# Designing a minibinder against a Bacteroidota HTH domain

The target was an HTH domain-containing protein from Bacteroidota.

Target sequence: MTFLEQLHLWQRMSGLIKRKATGPPEEFAKRLGLKRTALFRHLETLRSMGADIRYCRERQSYFFETDFEFRI

Starting binder: DEEDEELDEFFALLEAFLNGPDDDDDEAAAIMHKLMKGLKKALKSEEGIRKAHKMLAKHAGPEIAARVLKNLAKRLGASEKKIKRIEKILKELQ

Predicted starting complex, target first:
């Protein structure tokens, strides 16, 4: 995966998290074409950039606790 | 000094990643995390901004490279004053 492809991945992840449309971790990773370990690394990188990402078991989705947007 | 060594390591990593072979998704994600940690420091100087732009522009063209650097600087917490400085320098490169 190239540098630019990973930036577009972050934009796609951010959009899904904002809409609370990720599904549980396995489905989110599968939709993105990632192993779970890679997904968790990207989530951690987004967190280091200021995203407060949490998971809601009832909705089965990641969500932003505070507004965040990543756009290229 | 230690800061110069960190910048040399950052640009070496950036070049290797931009030019390198297909990394697996876990390795690529780890490299991107390291690059984001170092990018804020690399963008502190005009030299760092110009060098980062040159490397990205080789792969994405000058307009995309400038947009990417500006947007990443914003996400990494750069002040509005620094963003304007980055924009000015990158505009001179186009």

All structures and outcomes here were computed, and none reflects a measured affinity.

## Step 1: M36F

The binder bearing M36F was predicted to fall far short of the starting design, the first incumbent. Met36, on the binder's helix 2, had rested against target Phe3 and Trp10, but the variant could not be placed reliably on the target. A rigid ring may not fit where a flexible methionine did.

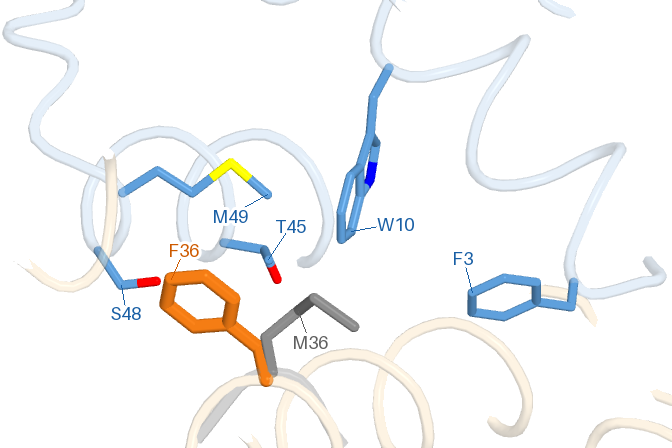
M36F near target Phe3, Trp10 and Met49, with the old side chain gray, the new one orange and target residues blue. Here and below, any dashes link polar atoms that lie close in one sampled model; a bond that most other predictions lack is treated as absent in the text.

## Step 2: L56A

The L56A mutant was expected to bind far less avidly than the incumbent. Leu56 had reached from helix 3 to target Phe3, and with alanine there no convincing complex emerged. The shorter side chain presumably left a gap in the hydrophobic surface around that ring.

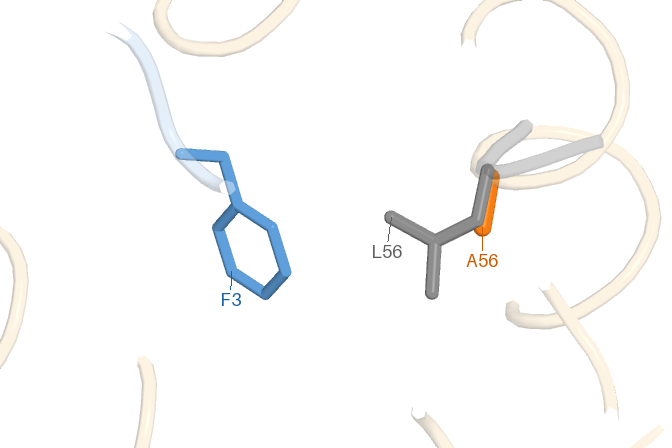
L56A beside target Phe3, with the variant overlaid on the earlier pose.

## Step 3: A28N, A29M, A30R, L56Y

Benchmarked against the incumbent, the A28N/A29M/A30R/L56Y variant ranked far lower for predicted binding. On helix 2, Ala28 had offered a backbone hydrogen bond to target Gln6, Ala29 had sat against target Arg41 and His42, and Ala30 against that same arginine. Enlarging all three along with Leu56 left the binding mode uncertain. Crowding or repulsion between arginines could explain this, but no replacement was isolated.

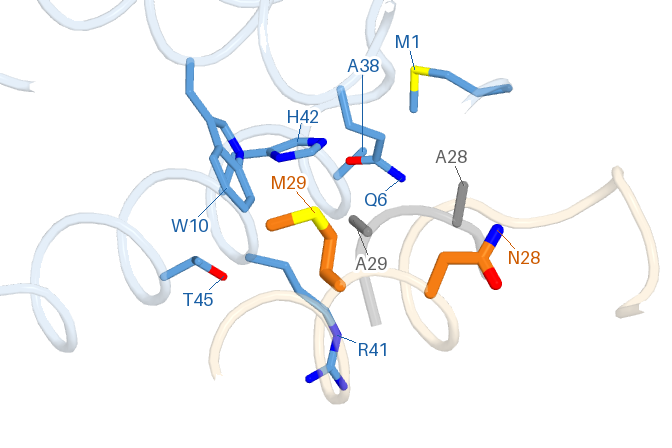
A29M and A28N near target Gln6, Arg41 and His42.

## Step 4: F17M

Introducing F17M greatly raised the predicted affinity, and this design became the incumbent. Like the phenylalanine before it, Met17 on helix 1 lay against target Phe3, but it added a hydrogen bond between their backbones. Binder Met36 also reached target Met49, and binder Arg67 bonded to the backbone of target Ile72, while binder Val68 left target Leu7. I suspect the slimmer side chain let the two chains settle closer together.

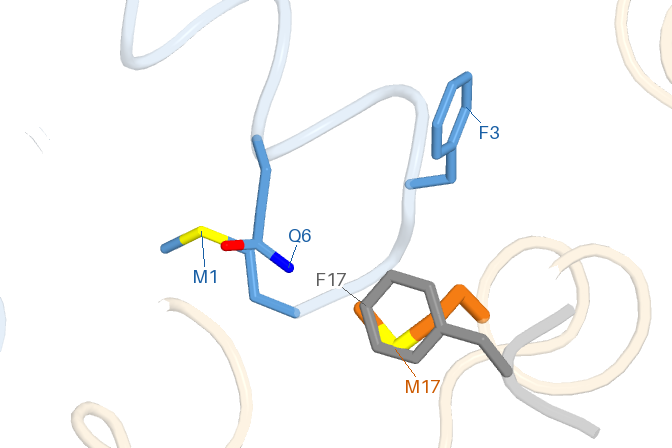
F17M with target Met1, Phe3 and Gln6.

## Step 5: K74I

K74I probably left binding about as tight as before, by prediction, and was not kept. Neither lysine nor isoleucine at this helix 4 position touched the target consistently, so the lost charge apparently mattered little.

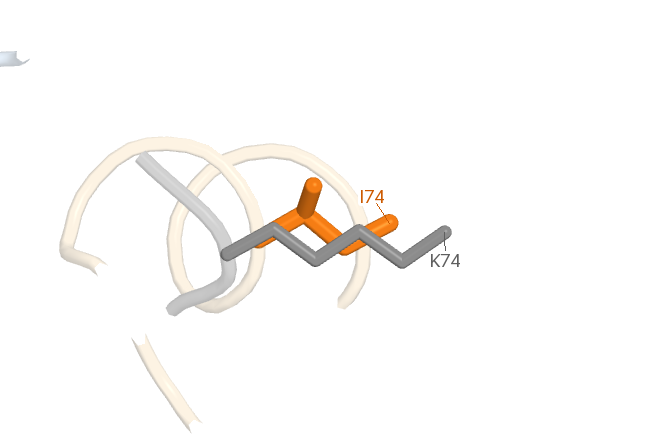
K74I, with no target residue near enough to draw.

## Step 6: E5D, M17F, M32F, M36I

The binder bearing E5D, M17F, M32F and M36I greatly underperformed the incumbent in the prediction. Binder Glu5 had made no lasting contact, but all three methionines had met target Phe3, with Met32 also touching target Gln6, Leu7 and Trp10. No dependable complex survived. Undoing step 4 likely hurt, and stiffer side chains at 32 and 36 may have added to the cost.

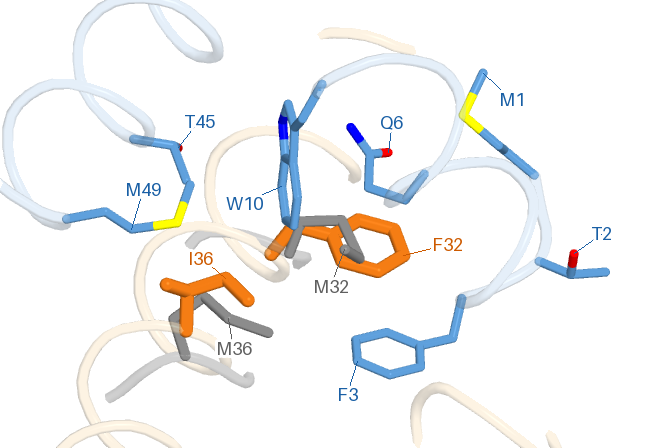
M32F and M36I near target Phe3, Gln6, Trp10 and Met49.

## Step 7: N19R, H33N, R75L

The N19R/H33N/R75L mutant was expected to bind much as the incumbent did, and was set aside. Binder Arg19 only grazed target Thr2, and Asn33 touched target Thr45 without the histidine's hydrogen bond. On helix 4, Leu75 kept the arginine's contacts with target Met49, Phe68 and Phe70 and added Trp10, but lost a hydrogen bond to the backbone of target Glu69. Nonpolar gains may have offset polar losses.

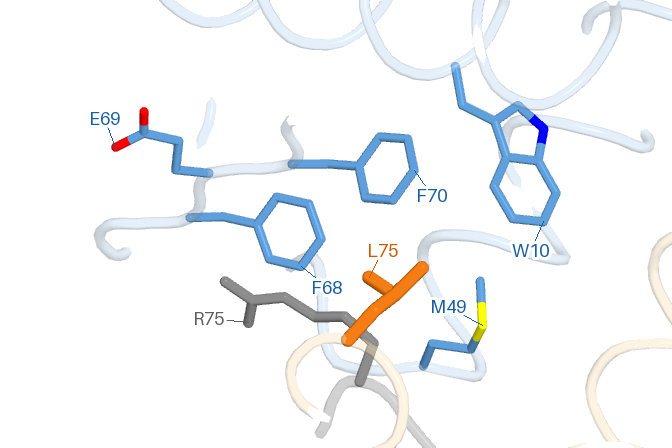
R75L among target Trp10, Met49, Phe68, Glu69 and Phe70.

## Step 8: M17Y, R67W, N71W, R75Y

Set against the incumbent, the M17Y/R67W/N71W/R75Y variant ranked far lower for computed binding. Binder Arg67, Asn71 and Arg75 had hydrogen-bonded from helix 4 to the backbone of target Ile72, Arg71 and Glu69, respectively. With aromatics there and at 17, the binder found no well-defined position. Exposed backbone may suit slender polar partners better than rings, although losing Met17 could also account for much of the drop.

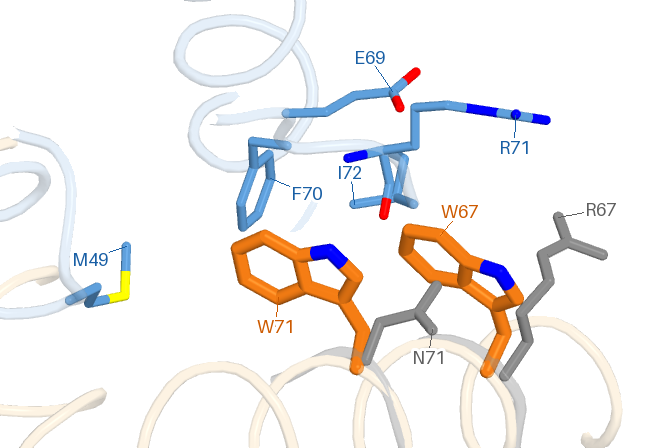
R67W and N71W near target Phe70, Arg71 and Ile72, with the variant overlaid on the earlier pose.

## Step 9: A30E

Introducing A30E raised the predicted affinity and gave a new incumbent. Where alanine had merely touched target Arg41, glutamate formed a salt bridge with it. Nearby, binder Asp26 gained a salt bridge to target Lys35 while giving up its packing against target Thr37. Acidic residues on helix 2 appeared to complement this basic patch.

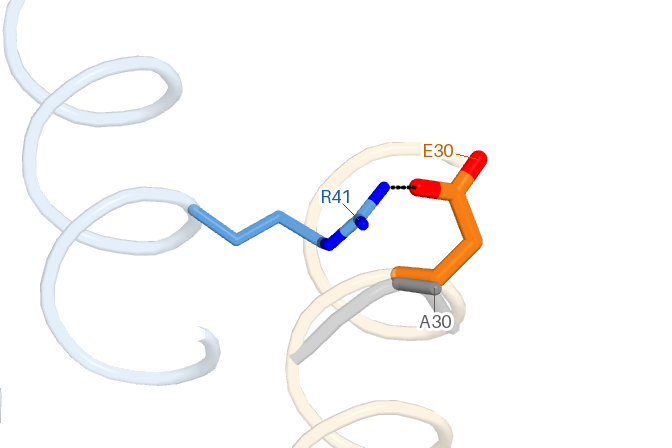
A30E beside target Arg41.

## Step 10: E30L

E30L probably loosened binding, according to the prediction, so Glu30 stayed. Leucine only brushed target Arg41 and could not pair with its charge. Binder Asp25 also lost its backbone hydrogen bond to target Lys35, and binder Asp26 its salt bridge there, suggesting that the glutamate had steadied its neighbours.

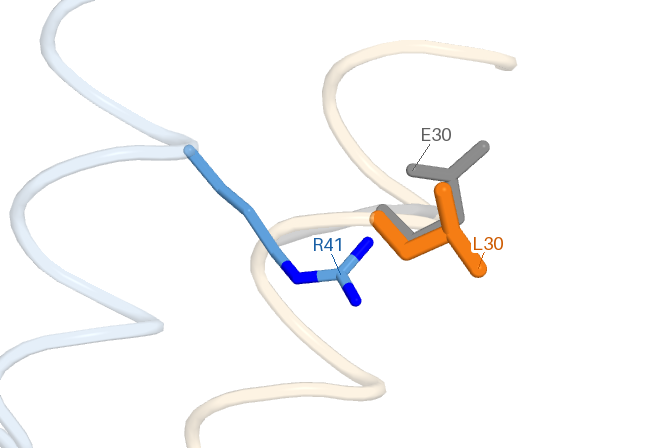
E30L beside target Arg41.

## Step 11: R75N

The binder bearing R75N was predicted to perform like the incumbent and was not adopted. Asparagine kept the contact with target Phe70, gave up target Met49 and Phe68, and moved its hydrogen bond from the backbone of target Glu69 to that of Arg71. Binder Asn71 lost its own bond there, while binder Leu76 picked up target Met49. Helix 4 seemed to redistribute its contacts at little cost.

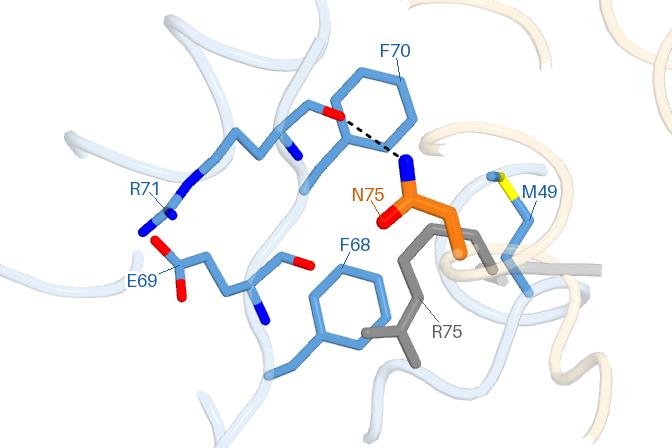
R75N near target Met49, Phe70 and Arg71.

## Step 12: A28E, H33A, R75N

The A28E/H33A/R75N mutant was expected to bind more avidly than the incumbent, and replaced it. Binder Glu28 hydrogen-bonded to target Gln6, which the alanine had by then only skimmed. Ala33 still touched target Thr45 without the histidine's bond, and Asn75 behaved as in step 11. Binder Asp25 also gained a salt bridge to target Lys35. Since R75N alone had been neutral, the helix 2 replacements were the likelier source of the gain, though I could not separate them.

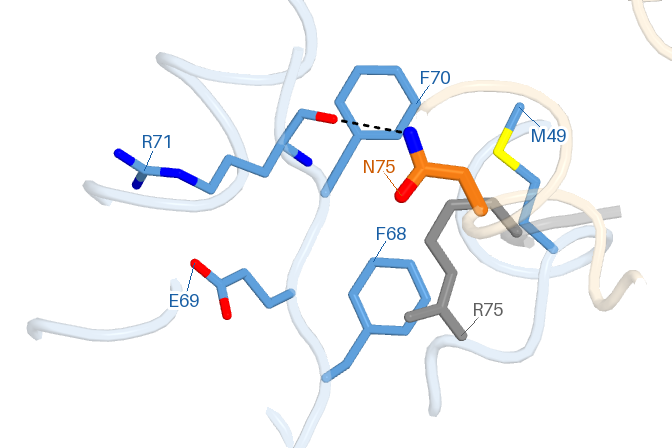
R75N with target Phe68, Glu69, Phe70 and Arg71.

## Step 13: D25Y, L35I, L72T

Compared with the incumbent, the D25Y/L35I/L72T variant ranked far lower for predicted binding. Binder Asp25 had engaged target Leu34, Lys35 and Ala38, and binder Leu72 had covered target Phe3, Leu7 and Phe70. Neither Tyr25 nor Thr72 held any lasting contact, although binder Ile35 still met target Phe3. Binder Asp24 and Asp26 lost polar bonds too, so both the charged patch and the hydrophobic one seem to have suffered.

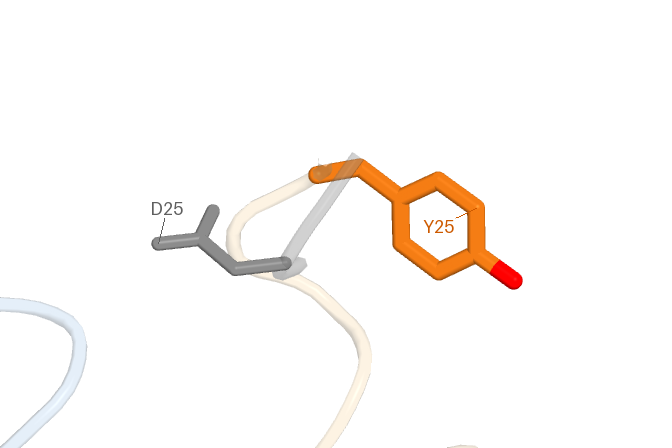
D25Y, with the old binder overlaid on the new pose and no target residue close enough to draw.

## Step 14: P21S, A29F, M32E

Introducing P21S, A29F and M32E sharply lowered the predicted affinity, and the design was dropped. The binder's loop residue Pro21 had hardly met the target, whereas Ala29 and Met32 were central to the interface. The variant had no trustworthy placement. A ring may have crowded target Arg41 and His42, and a carboxylate beside target Phe3 and Trp10 would be costly to bury.

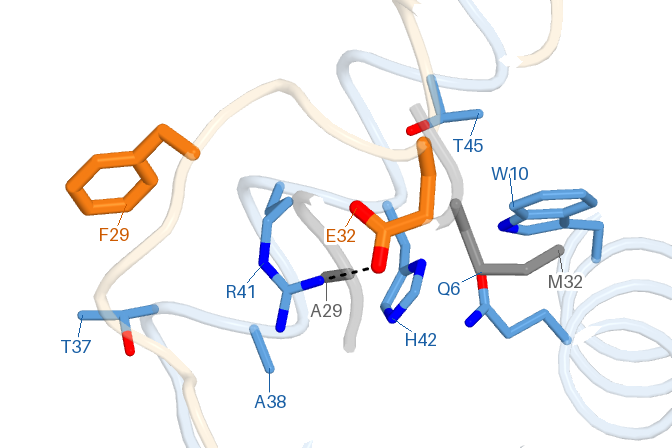
M32E and A29F near target Gln6, Trp10, Arg41 and His42.

## Step 15: D25Y, A29M, L72D

D25Y, A29M and L72D together probably left the binder far weaker in the computed comparison, and none was kept. No credible complex formed. The variant removed a partner for target Lys35, enlarged binder Ala29 again, and put a charge where leucine had met target Phe3, Leu7 and Phe70. Any of these could have been responsible.

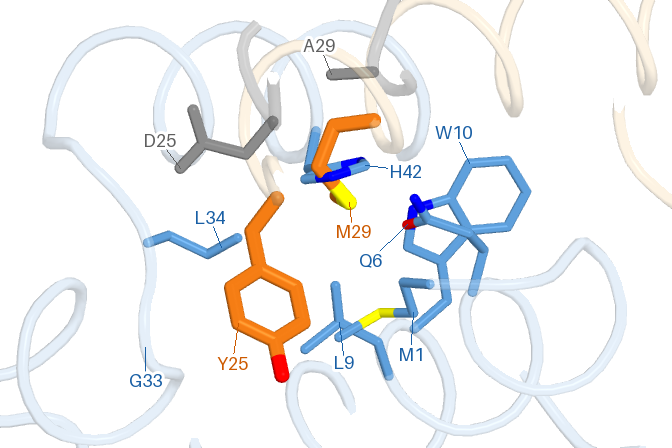
D25Y and A29M near target Leu34 and His42, with the variant overlaid on the earlier pose.

## Step 16: N19E

The binder bearing N19E matched the incumbent in the prediction and was not carried forward. Neither side chain at this helix 1 position engaged the target steadily, so the added charge apparently had no partner.

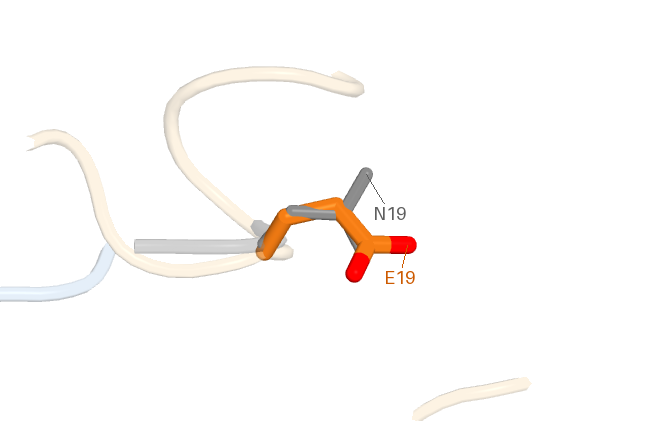
N19E, with no target residue within drawing range.

## Step 17: D4E, D24E, E30L, K74I

The D4E/D24E/E30L/K74I mutant was expected to bind more avidly and became the incumbent. Binder Glu4 stayed clear of the target, loop residue Glu24 preserved the salt bridge to target Lys35, and Ile74 grazed target Arg71. Leu30 lay against target Arg41 in place of a salt bridge, while binder Asp26 exchanged its hydrogen bonds to target Thr37 and Ala38 for a backbone bond to that arginine.

E30L alone had hurt in step 10, so its effect may depend on its neighbours. Perhaps Asp26 took over the arginine, but the contacts did not show which replacement brought the gain.

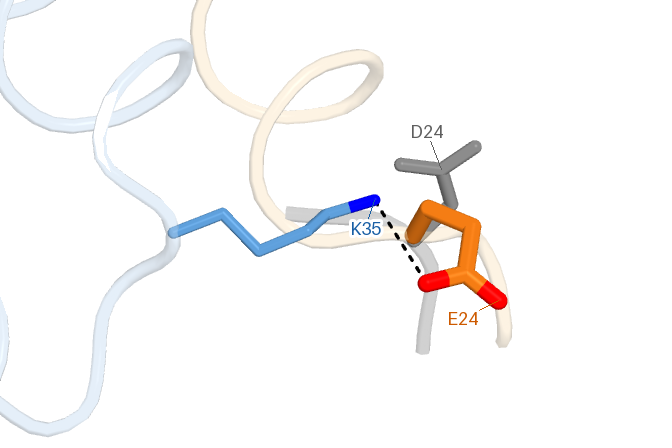
D24E beside target Lys35.

## Step 18: L18H, G20V, R67Y

Measured by prediction against the incumbent, the L18H/G20V/R67Y variant ranked far lower for binding. Binder His18 touched target Thr2 instead of Phe3, Val20 lost the glycine's faint contact with that threonine, and Tyr67 leaned on target Ile72. Binder Met17 lost its hold on target Phe3 altogether, and Glu24 its salt bridge. A more polar residue at 18 or a stiffer loop at 20 may have dislodged helix 1.

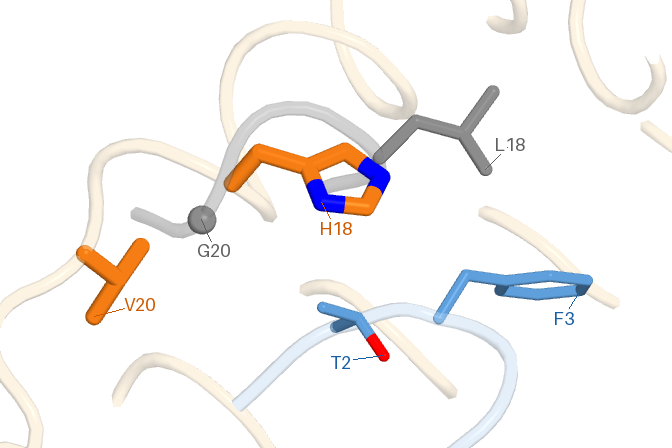
L18H and G20V near target Thr2 and Phe3, with the old binder overlaid on the new pose.

## Step 19: E24D, E28A, L30A, A33H

Introducing E24D, E28A, L30A and A33H, all returns to starting residues, lowered the predicted affinity. Binder Asp24 still paired with target Lys35, and His33 regained its bond to target Thr45. However, Ala28 and Ala30 scarcely reached target Gln6 and Arg41, and binder Asp25 lost its salt bridge. These losses apparently outweighed the restored bonds.

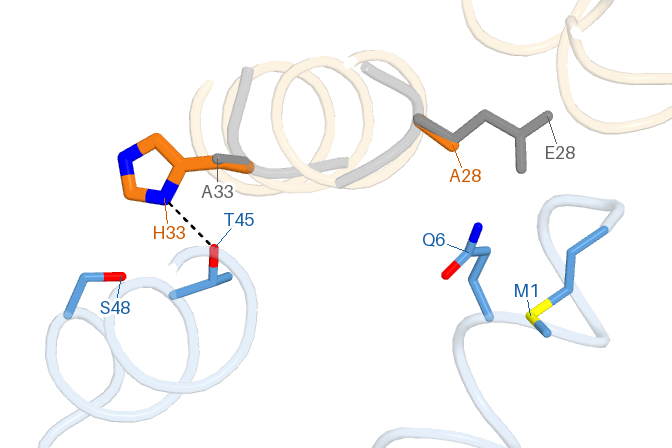
A33H and E28A near target Gln6 and Thr45.

## The final design and what the target wants

The best design was that of step 17, carrying D4E, F17M, D24E, A28E, A30L, H33A, K74I and R75N. Its predicted binding far exceeded that of the start, and its interface was modelled with confidence.

Final binder: DEEEEELDEFFALLEAMLNGPDDEDDEEALIMAKLMKGLKKALKSEEGIRKAHKMLAKHAGPEIAARVLKNLAINLGASEKKIKRIEKILKELQ

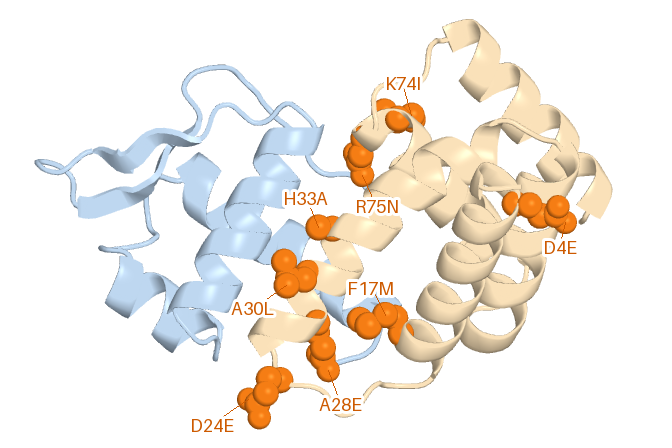
The final complex, with the target pale blue, the binder pale orange and side chains that differ from the start as orange spheres.

Above all, the predictions favored enclosing target Phe3 in aliphatic side chains: binder Met17, Met32 and Met36, with leucines at 14, 18, 35, 56 and 72. Met17 gave the largest gain from a single replacement, while a ring at 36 or an alanine at 56 was enough to lose the modelled complex.

Beside this cluster, they favored acids at binder positions 24 to 26 facing target Lys35 and Arg41, and designs with Glu28 reaching target Gln6. Position 30 did better with glutamate in single replacements, though leucine served in the final context. Every variant that enlarged Ala29 fared badly, always alongside other changes.

On helix 4, binder Asn71 and Asn75 bonded to the backbone at the target's C-terminal end, but position 75 also accepted arginine or leucine. Positions 19 and 74 were similarly tolerant. The predictions argued against polar or charged residues within the Phe3 cluster, and against crowding the interface with aromatic rings.